# Editing a minibinder against an Actinomycetes acetyltransferase

The target was an acetyltransferase from Actinomycetes, possibly a single domain of it.

Target sequence: MATHTPESASFVARVQTVMKLCAELNAAPFTDLAHRTEKLNEIFGRTVPDSLSILPPFYSDYGLHTSFGDRVFINQGCFLLDFGGITIGDRVLIGPRVTLSTSGHPVEPDERFDYITHAPIVIEDNVWIGAGATIAPGVTIGHDSVVGAGTVVAKDVPPLSVVTGTNMVERRTLNAPSSTS

Starting binder: HRFRRAPGLSDEQWEEVYEAMYDEFEDMARDLARQNGVEITEEEIDELFDAMMDEESAAANMLAEFAELFRRKQ

Structure prediction before any mutation:
Amino acid sequence: MATHTPESASFVARVQTVMKLCAELNAAPFTDLAHRTEKLNEIFGRTVPDSLSILPPFYSDYGLHTSFGDRVFINQGCFLLDFGGITIGDRVLIGPRVTLSTSGHPVEPDERFDYITHAPIVIEDNVWIGAGATIAPGVTIGHDSVVGAGTVVAKDVPPLSVVTGTNMVERRTLNAPSSTS
Amino acid sequence: HRFRRAPGLSDEQWEEVYEAMYDEFEDMARDLARQNGVEITEEEIDELFDAMMDEESAAANMLAEFAELFRRKQ
């Protein structure tokens, strides 16, 4: 999405609305299930499945691009940054402090402030994402897979897989900024 | 064990994964109980965990299950 446009201004306004809704959700007693369901419906812009369990605190930036299957459980402190789209299948378990981020900035220094990048995340059925994991834009996690705690997932995970670990590894050296006028 | 294990894991690998999942759940359950001023037993935690992990379980919403349990304790 190009920055400083009417489209980006509309996105920012929605983000501010969702931040307010999340704050209201997070302040309510978790045992007030009707109020919590009403707030979740406002955040996601649709009636959420009756089986959805999201423990506070919960955070999102857009809300309208997330869909849930049946029996999804999301533990405390998760961030669903869903402008690029998040699809969550059936029986997905998301551990505490997990981040699903569908947005980024251009990797080239000259472009960094010109637009926002987006790519969808897909979490297939019966996936467990361990505590503190981070899922990068554009990743599909195949069914019946496990993401170990603290893992940074930057590429697709095949079905029936266990992935763990993260190391900072230089994958390429970026070009110096091409111009300063 | 009652829970379907991921194919391709050794028994030891699966046990480690299962224990990690349980530990996450137990920590959450005990935090929720403290926030609500109630005591929760290991047996209650085990039953809720098994219901969450059992593909055939009738329990539909785990947050609702916790809320009902805590209501009965008050």

All structures and effects on binding described here are computed predictions, plausible but not measured.

1. The double edit M28→Q/M62→Y was predicted to weaken binding relative to the starting design, the initial reference. M28, in the binder's first helix, had rested against target L55, F73 and N75. M62, in the third helix, had also touched F73, with a backbone hydrogen bond to target S53. The mutant could not be placed reliably, and the effects of the polar glutamine and the bulky tyrosine could not be separated.

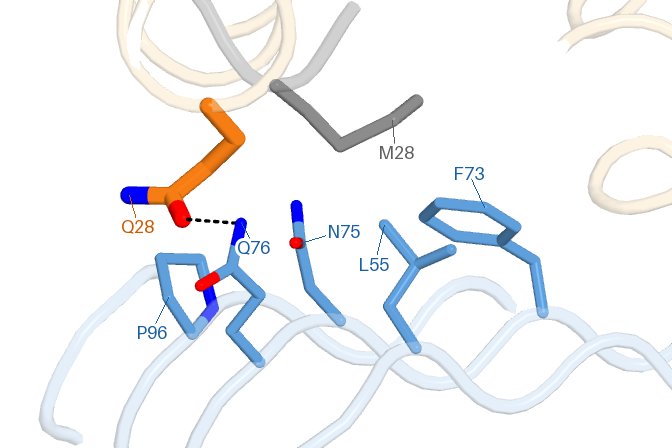
The M28→Q edit, with the old side chain in gray, the new one in orange, and target L55, F73, N75, Q76 and P96 in blue. In every panel, a dashed line is a polar contact in that particular model; the description keeps to bonds found in a majority of the models.

2. On its own, M28→I weakened predicted binding. Isoleucine preserved the hydrophobic character facing target L55, F73 and N75, yet no dependable complex emerged. It branches close to the backbone and may have fitted this space less readily than flexible methionine.

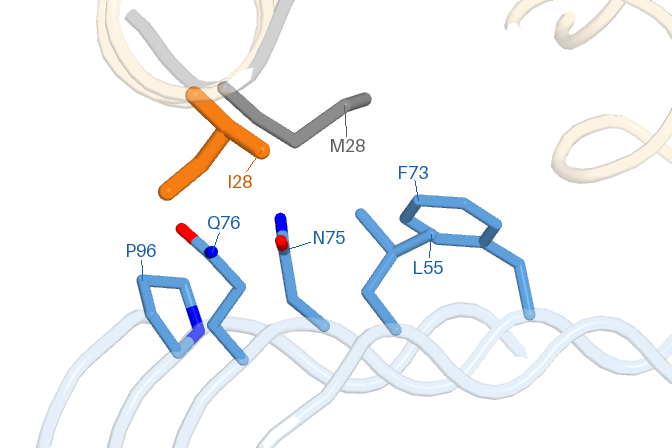
M28→I beside target L55, F73, N75, Q76 and P96.

3. Binding was predicted to weaken with N61→Y. This asparagine, in the loop before the binder's third helix, had hydrogen-bonded to target S53 and to the backbone of D50 and L52. The mutant's position was uncertain, but a large aromatic ring probably could not reproduce the bonding geometry of a compact amide.

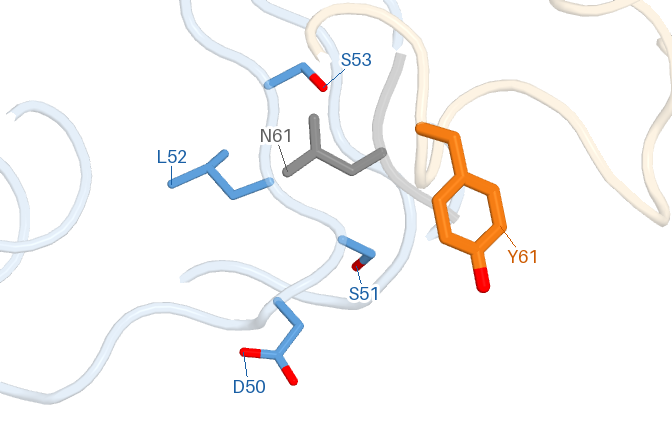
N61→Y with target D50, S51, L52 and S53.

4. A20→M left predicted binding about the same and was not kept. Both alanine and methionine at this first-helix position lay against target W128. The longer side chain apparently had room, but it found no new partner.

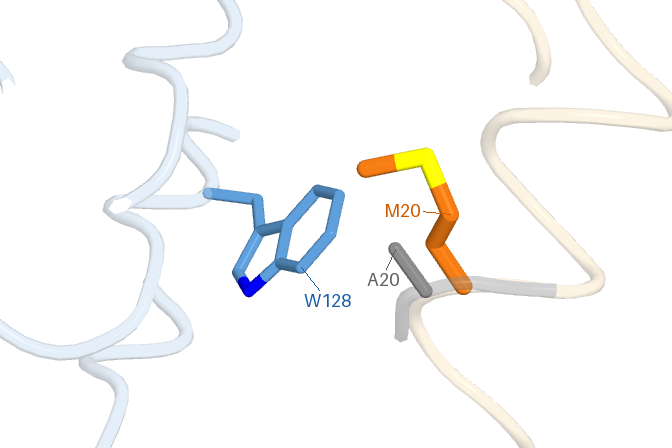
A20→M next to target W128.

5. The loop edit A60→Q made no appreciable difference to predicted binding, and the reference stood. Alanine had only grazed target S51 and R71, and glutamine did likewise despite its greater reach and capacity for hydrogen bonding.

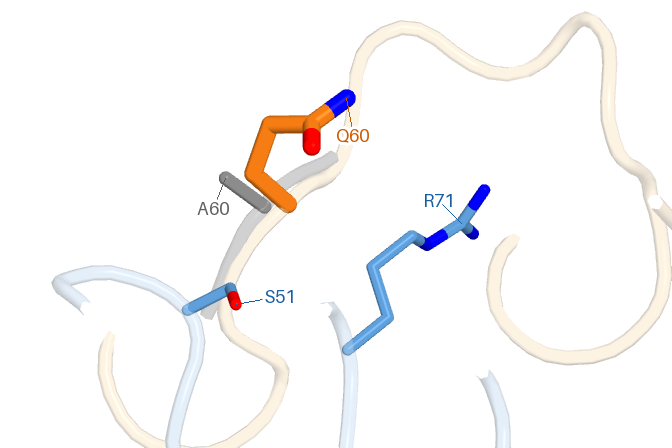
A60→Q near target S51 and R71.

6. L32→A was predicted to weaken binding. From the binder's first helix, leucine had reached the hydrophobic pair F30 and L55 on the target. Shortening it left no convincing bound arrangement, plausibly because a methyl group covered too little of that patch.

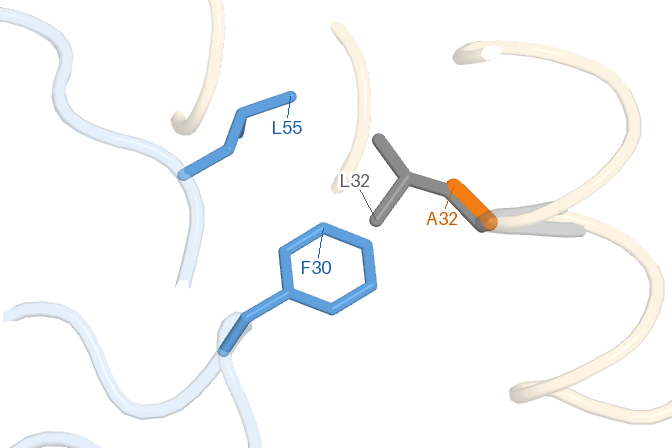
L32→A with target F30 and L55.

7. Together, E24→G/F70→V weakened modelled binding. E24, in the first helix, had contacted target P96, W128 and A131 and hydrogen-bonded to the A131 backbone, while F70, in the third, had leaned on target F30. The mutant had no well-defined placement. Loss of the glutamate, loss of the aromatic ring or glycine's tendency to loosen a helix could each have contributed.

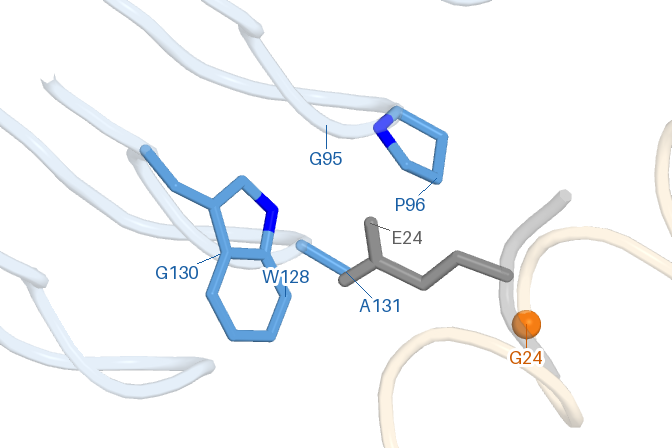
E24→G, overlaid on the reference pose, with target G95, P96, W128, G130 and A131.

8. For D54→W, the prediction was weaker binding. This binder loop residue had hydrogen-bonded to target R71 through its backbone, which tryptophan could in principle also do. The mutant's binding mode was unresolved, and the contacts did not explain the loss.

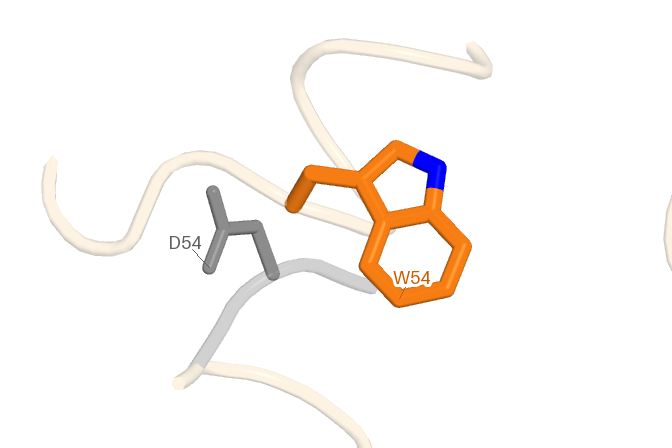
D54→W, with no target residue near enough to draw.

9. M28→D was predicted to weaken binding. A short, charged side chain replaced the methionine beside target L55, F73 and N75, and no trustworthy complex resulted. Burying a carboxylate beside leucine and phenylalanine would probably have cost it water without adequate compensation.

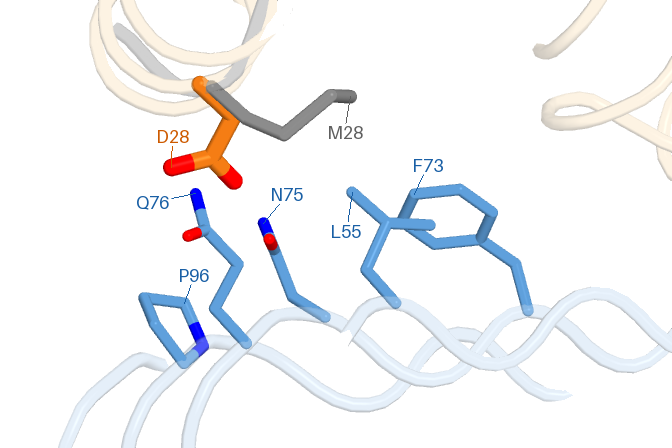
M28→D, superimposed on the reference pose, among target L55, F73, N75, Q76 and P96.

10. L63→A was predicted to strengthen binding greatly, and this mutant became the reference. Near the start of the third helix, leucine had contacted target F30, L33, R36 and L55. Alanine retained only F30 of these, kept the backbone hydrogen bond to target S53 and now also nestled against that serine. Elsewhere, binder A60 met target R71, and the binder's own R71 hydrogen-bonded to the backbone of target T31. Binder N61 traded its hydrogen bond to S53 for packing, binder M62 lost its backbone bond to S53, and binder E24 stopped packing against target W128. Despite its wider reach, leucine may have prevented the surrounding surface from seating well.

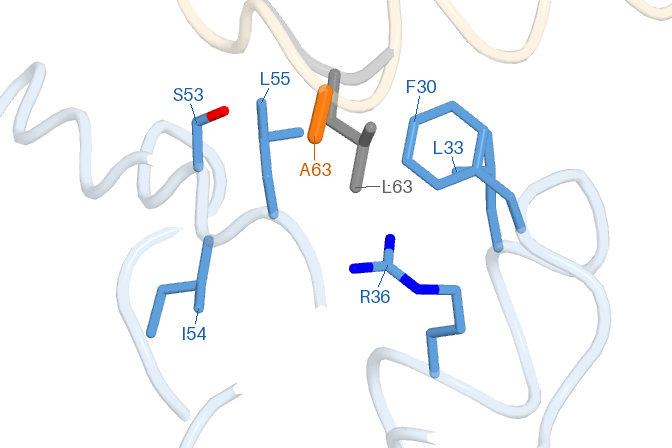
L63→A amid target F30, L33, R36, S53, I54 and L55.

11. With M21→N/E56→D, predicted binding weakened sharply. M21, in the first helix, had lain against target W128, whereas binder loop residue E56 had no lasting partner. The mutant could not be positioned with confidence. Losing hydrophobic cover on the tryptophan seemed the likelier cause, although neither edit was tested alone.

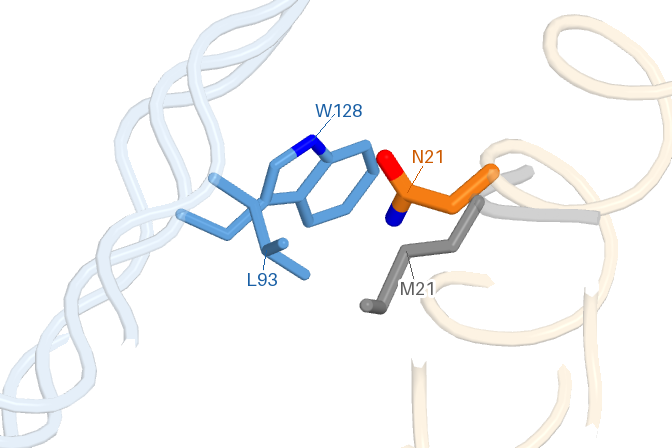
M21→N, laid onto the reference pose, with target L93 and W128.

12. The pair M28→Y/R71→M was predicted to weaken binding substantially. It introduced a rigid ring where methionine had met target L55, F73 and N75, and removed the third-helix arginine that had bonded to the backbone of target T31. No reliable structure was available to distinguish crowding at one site from a missing hydrogen bond at the other.

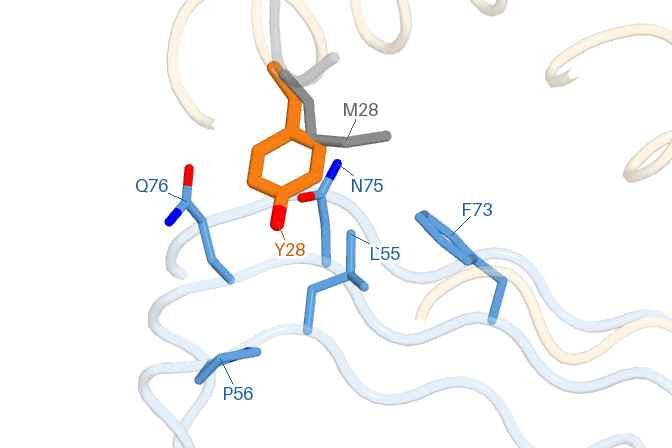
M28→Y with target L55, P56, F73, N75 and Q76.

13. Predicted binding was essentially unchanged by E43→A, which was not carried forward. Neither residue at this second-helix position made a persistent contact with the target, so the charge there appeared dispensable for recognition.

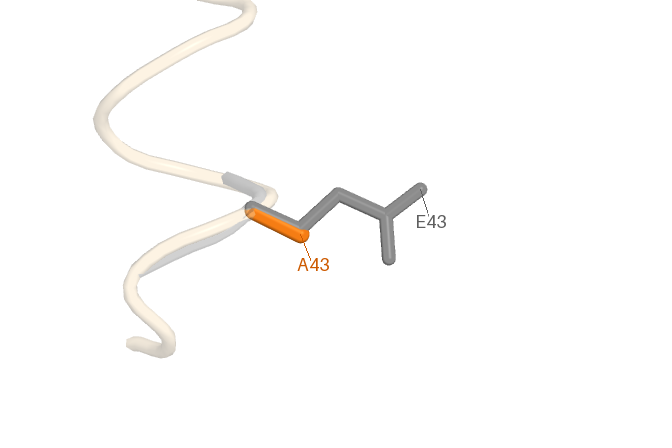
E43→A, with no target residue within drawing distance.

14. M28→Y alone was predicted to weaken binding severely. The bound arrangement was again uncertain, even with binder R71 intact, so tyrosine was sufficient for a large loss. Its ring was probably too bulky for the space beside target L55, F73 and N75.

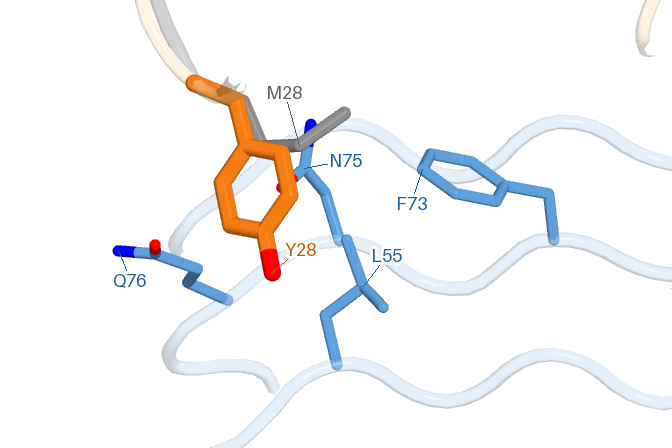
M28→Y facing target L55, F73, N75 and Q76.

15. M28→A was predicted to strengthen binding and joined L63→A in the reference. Alanine gave up methionine's contacts with target L55, F73 and N75 and touched Q76 instead. Binder F25 now reached target F73, while binder E24 gained packing against target A131 and a backbone hydrogen bond to N75. Hydrogen bonds from binder E24 to target W128 and from binder Q35 to target Q76 disappeared, as did the contact of binder N36 with target F30. The series suggested a tight site that tolerated pliable methionine, resisted branched, charged or aromatic replacements, and let the helix settle better with alanine.

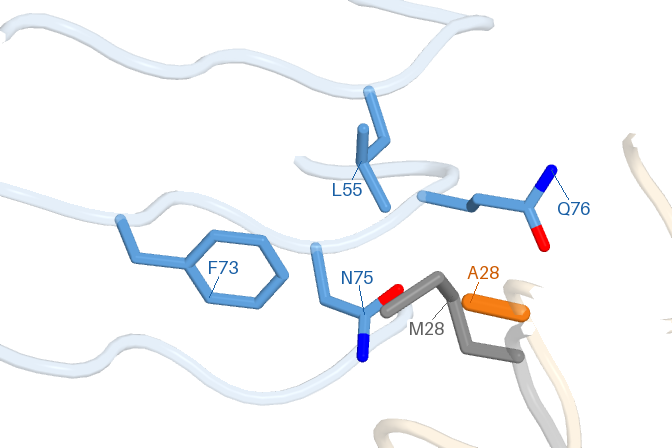
M28→A alongside target L55, F73, N75 and Q76.

16. P7→M/E24→F produced a large drop in predicted binding. Binder loop residue P7 had rested on target L160, and binder E24 had engaged target N75, P96 and A131. Phenylalanine could not supply glutamate's side-chain hydrogen bond to the A131 backbone, and replacing proline may have loosened the loop. With no credible complex and both edits made together, neither could be singled out.

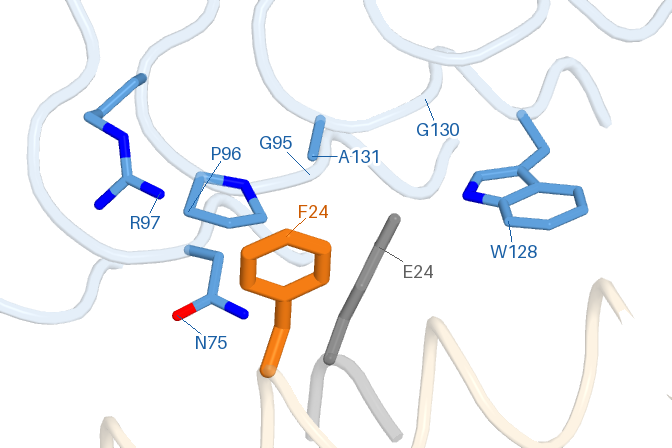
E24→F with nearby target residues, including N75, P96, W128 and A131.

17. Binding was predicted to strengthen with A64→K/F66→L, and both third-helix edits entered the reference. Lysine kept alanine's contact with target L33, while leucine stayed against target F30 but no longer reached L55. Binder F3 also lost its contact with target W128. Lysine's long aliphatic stem or leucine's smaller bulk may have improved the fit, but no new contact explained the gain, and neither edit could be credited alone.

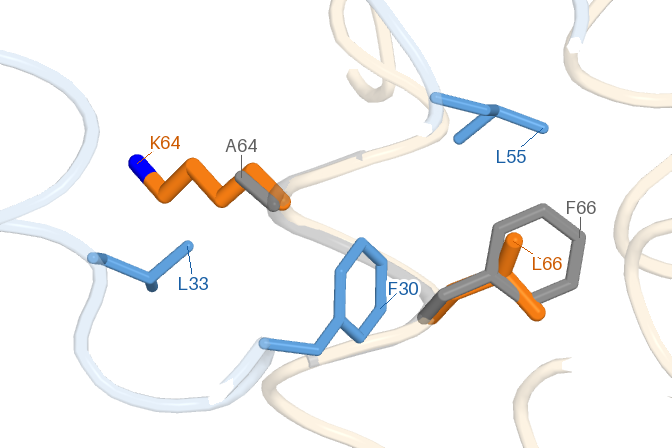
A64→K/F66→L with target F30, L33 and L55.

18. A6→I/M62→P had little net effect on predicted binding and was not retained. In the binder's opening loop, isoleucine pressed against target D144 and V146, which alanine had only brushed. Proline kept the contact with target F73 but exchanged methionine's backbone hydrogen bond to S53 for packing, consistent with its lack of an amide hydrogen. Binder M52 and D54 gained backbone bonds to target R71, and binder N61 bonded to S53. Meanwhile, binder L9, E55 and A60 lost packing against target V162, R91 and R71, respectively. Gains and losses may have cancelled.

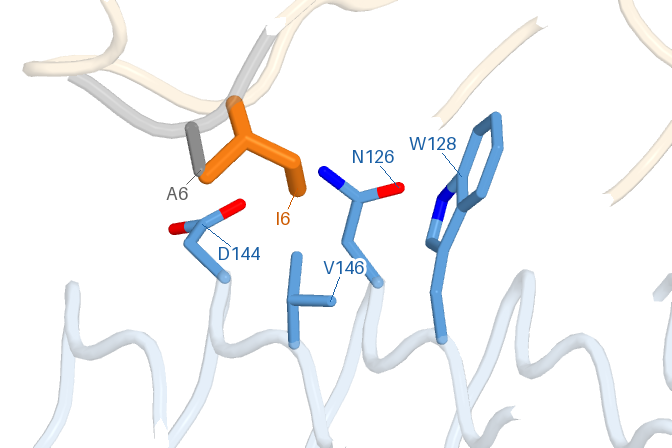
A6→I near target N126, W128, D144 and V146.

The best design overall was mutant 17, which carried M28→A/L63→A/A64→K/F66→L. It was predicted to bind far more strongly than the starting design, through a confidently modelled interface.

Final binder: HRFRRAPGLSDEQWEEVYEAMYDEFEDAARDLARQNGVEITEEEIDELFDAMMDEESAAANMAKELAELFRRKQ

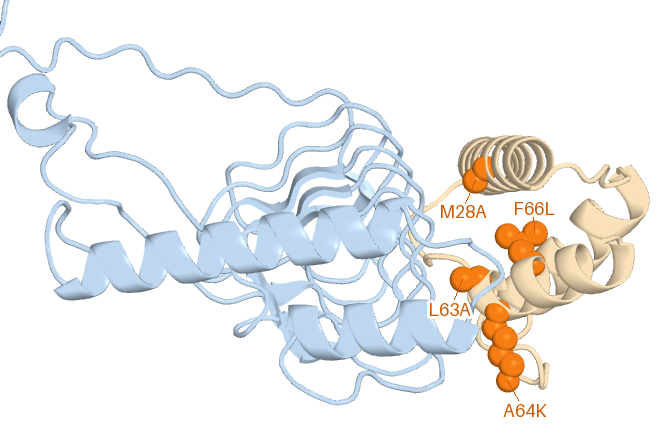
The whole final complex, with the target in pale blue, the binder in pale orange and the side chains that differ from the start as orange spheres.

The predictions favored a binder that covered the target's hydrophobic patches with nonpolar side chains. Binder L32, L66, A67 and F70 gathered around target F30, binder F25, M52 and M62 met target F73, and binder V17 and M21 lay against target W128. Among these, a single edit directly supported keeping leucine's bulk at position 32; the case for the others rested on paired edits or modelled contacts.

Polar anchors complemented this packing. The favored design kept a compact amide at binder position 61 for the backbone of target D50 and L52, and glutamate at 24 for the backbone of target A131. It also had an untested salt bridge from binder E55 to target R91.

At binder positions 28 and 63, the predictions preferred alanine to larger residues that touched more of the target, and they favored lysine at 64 with leucine at 66 as a pair. They disfavored isoleucine, aspartate or tyrosine at 28, alanine at 32, and large aromatics at loop positions 54 and 61. Extra length at 20 or 60 brought no predicted benefit.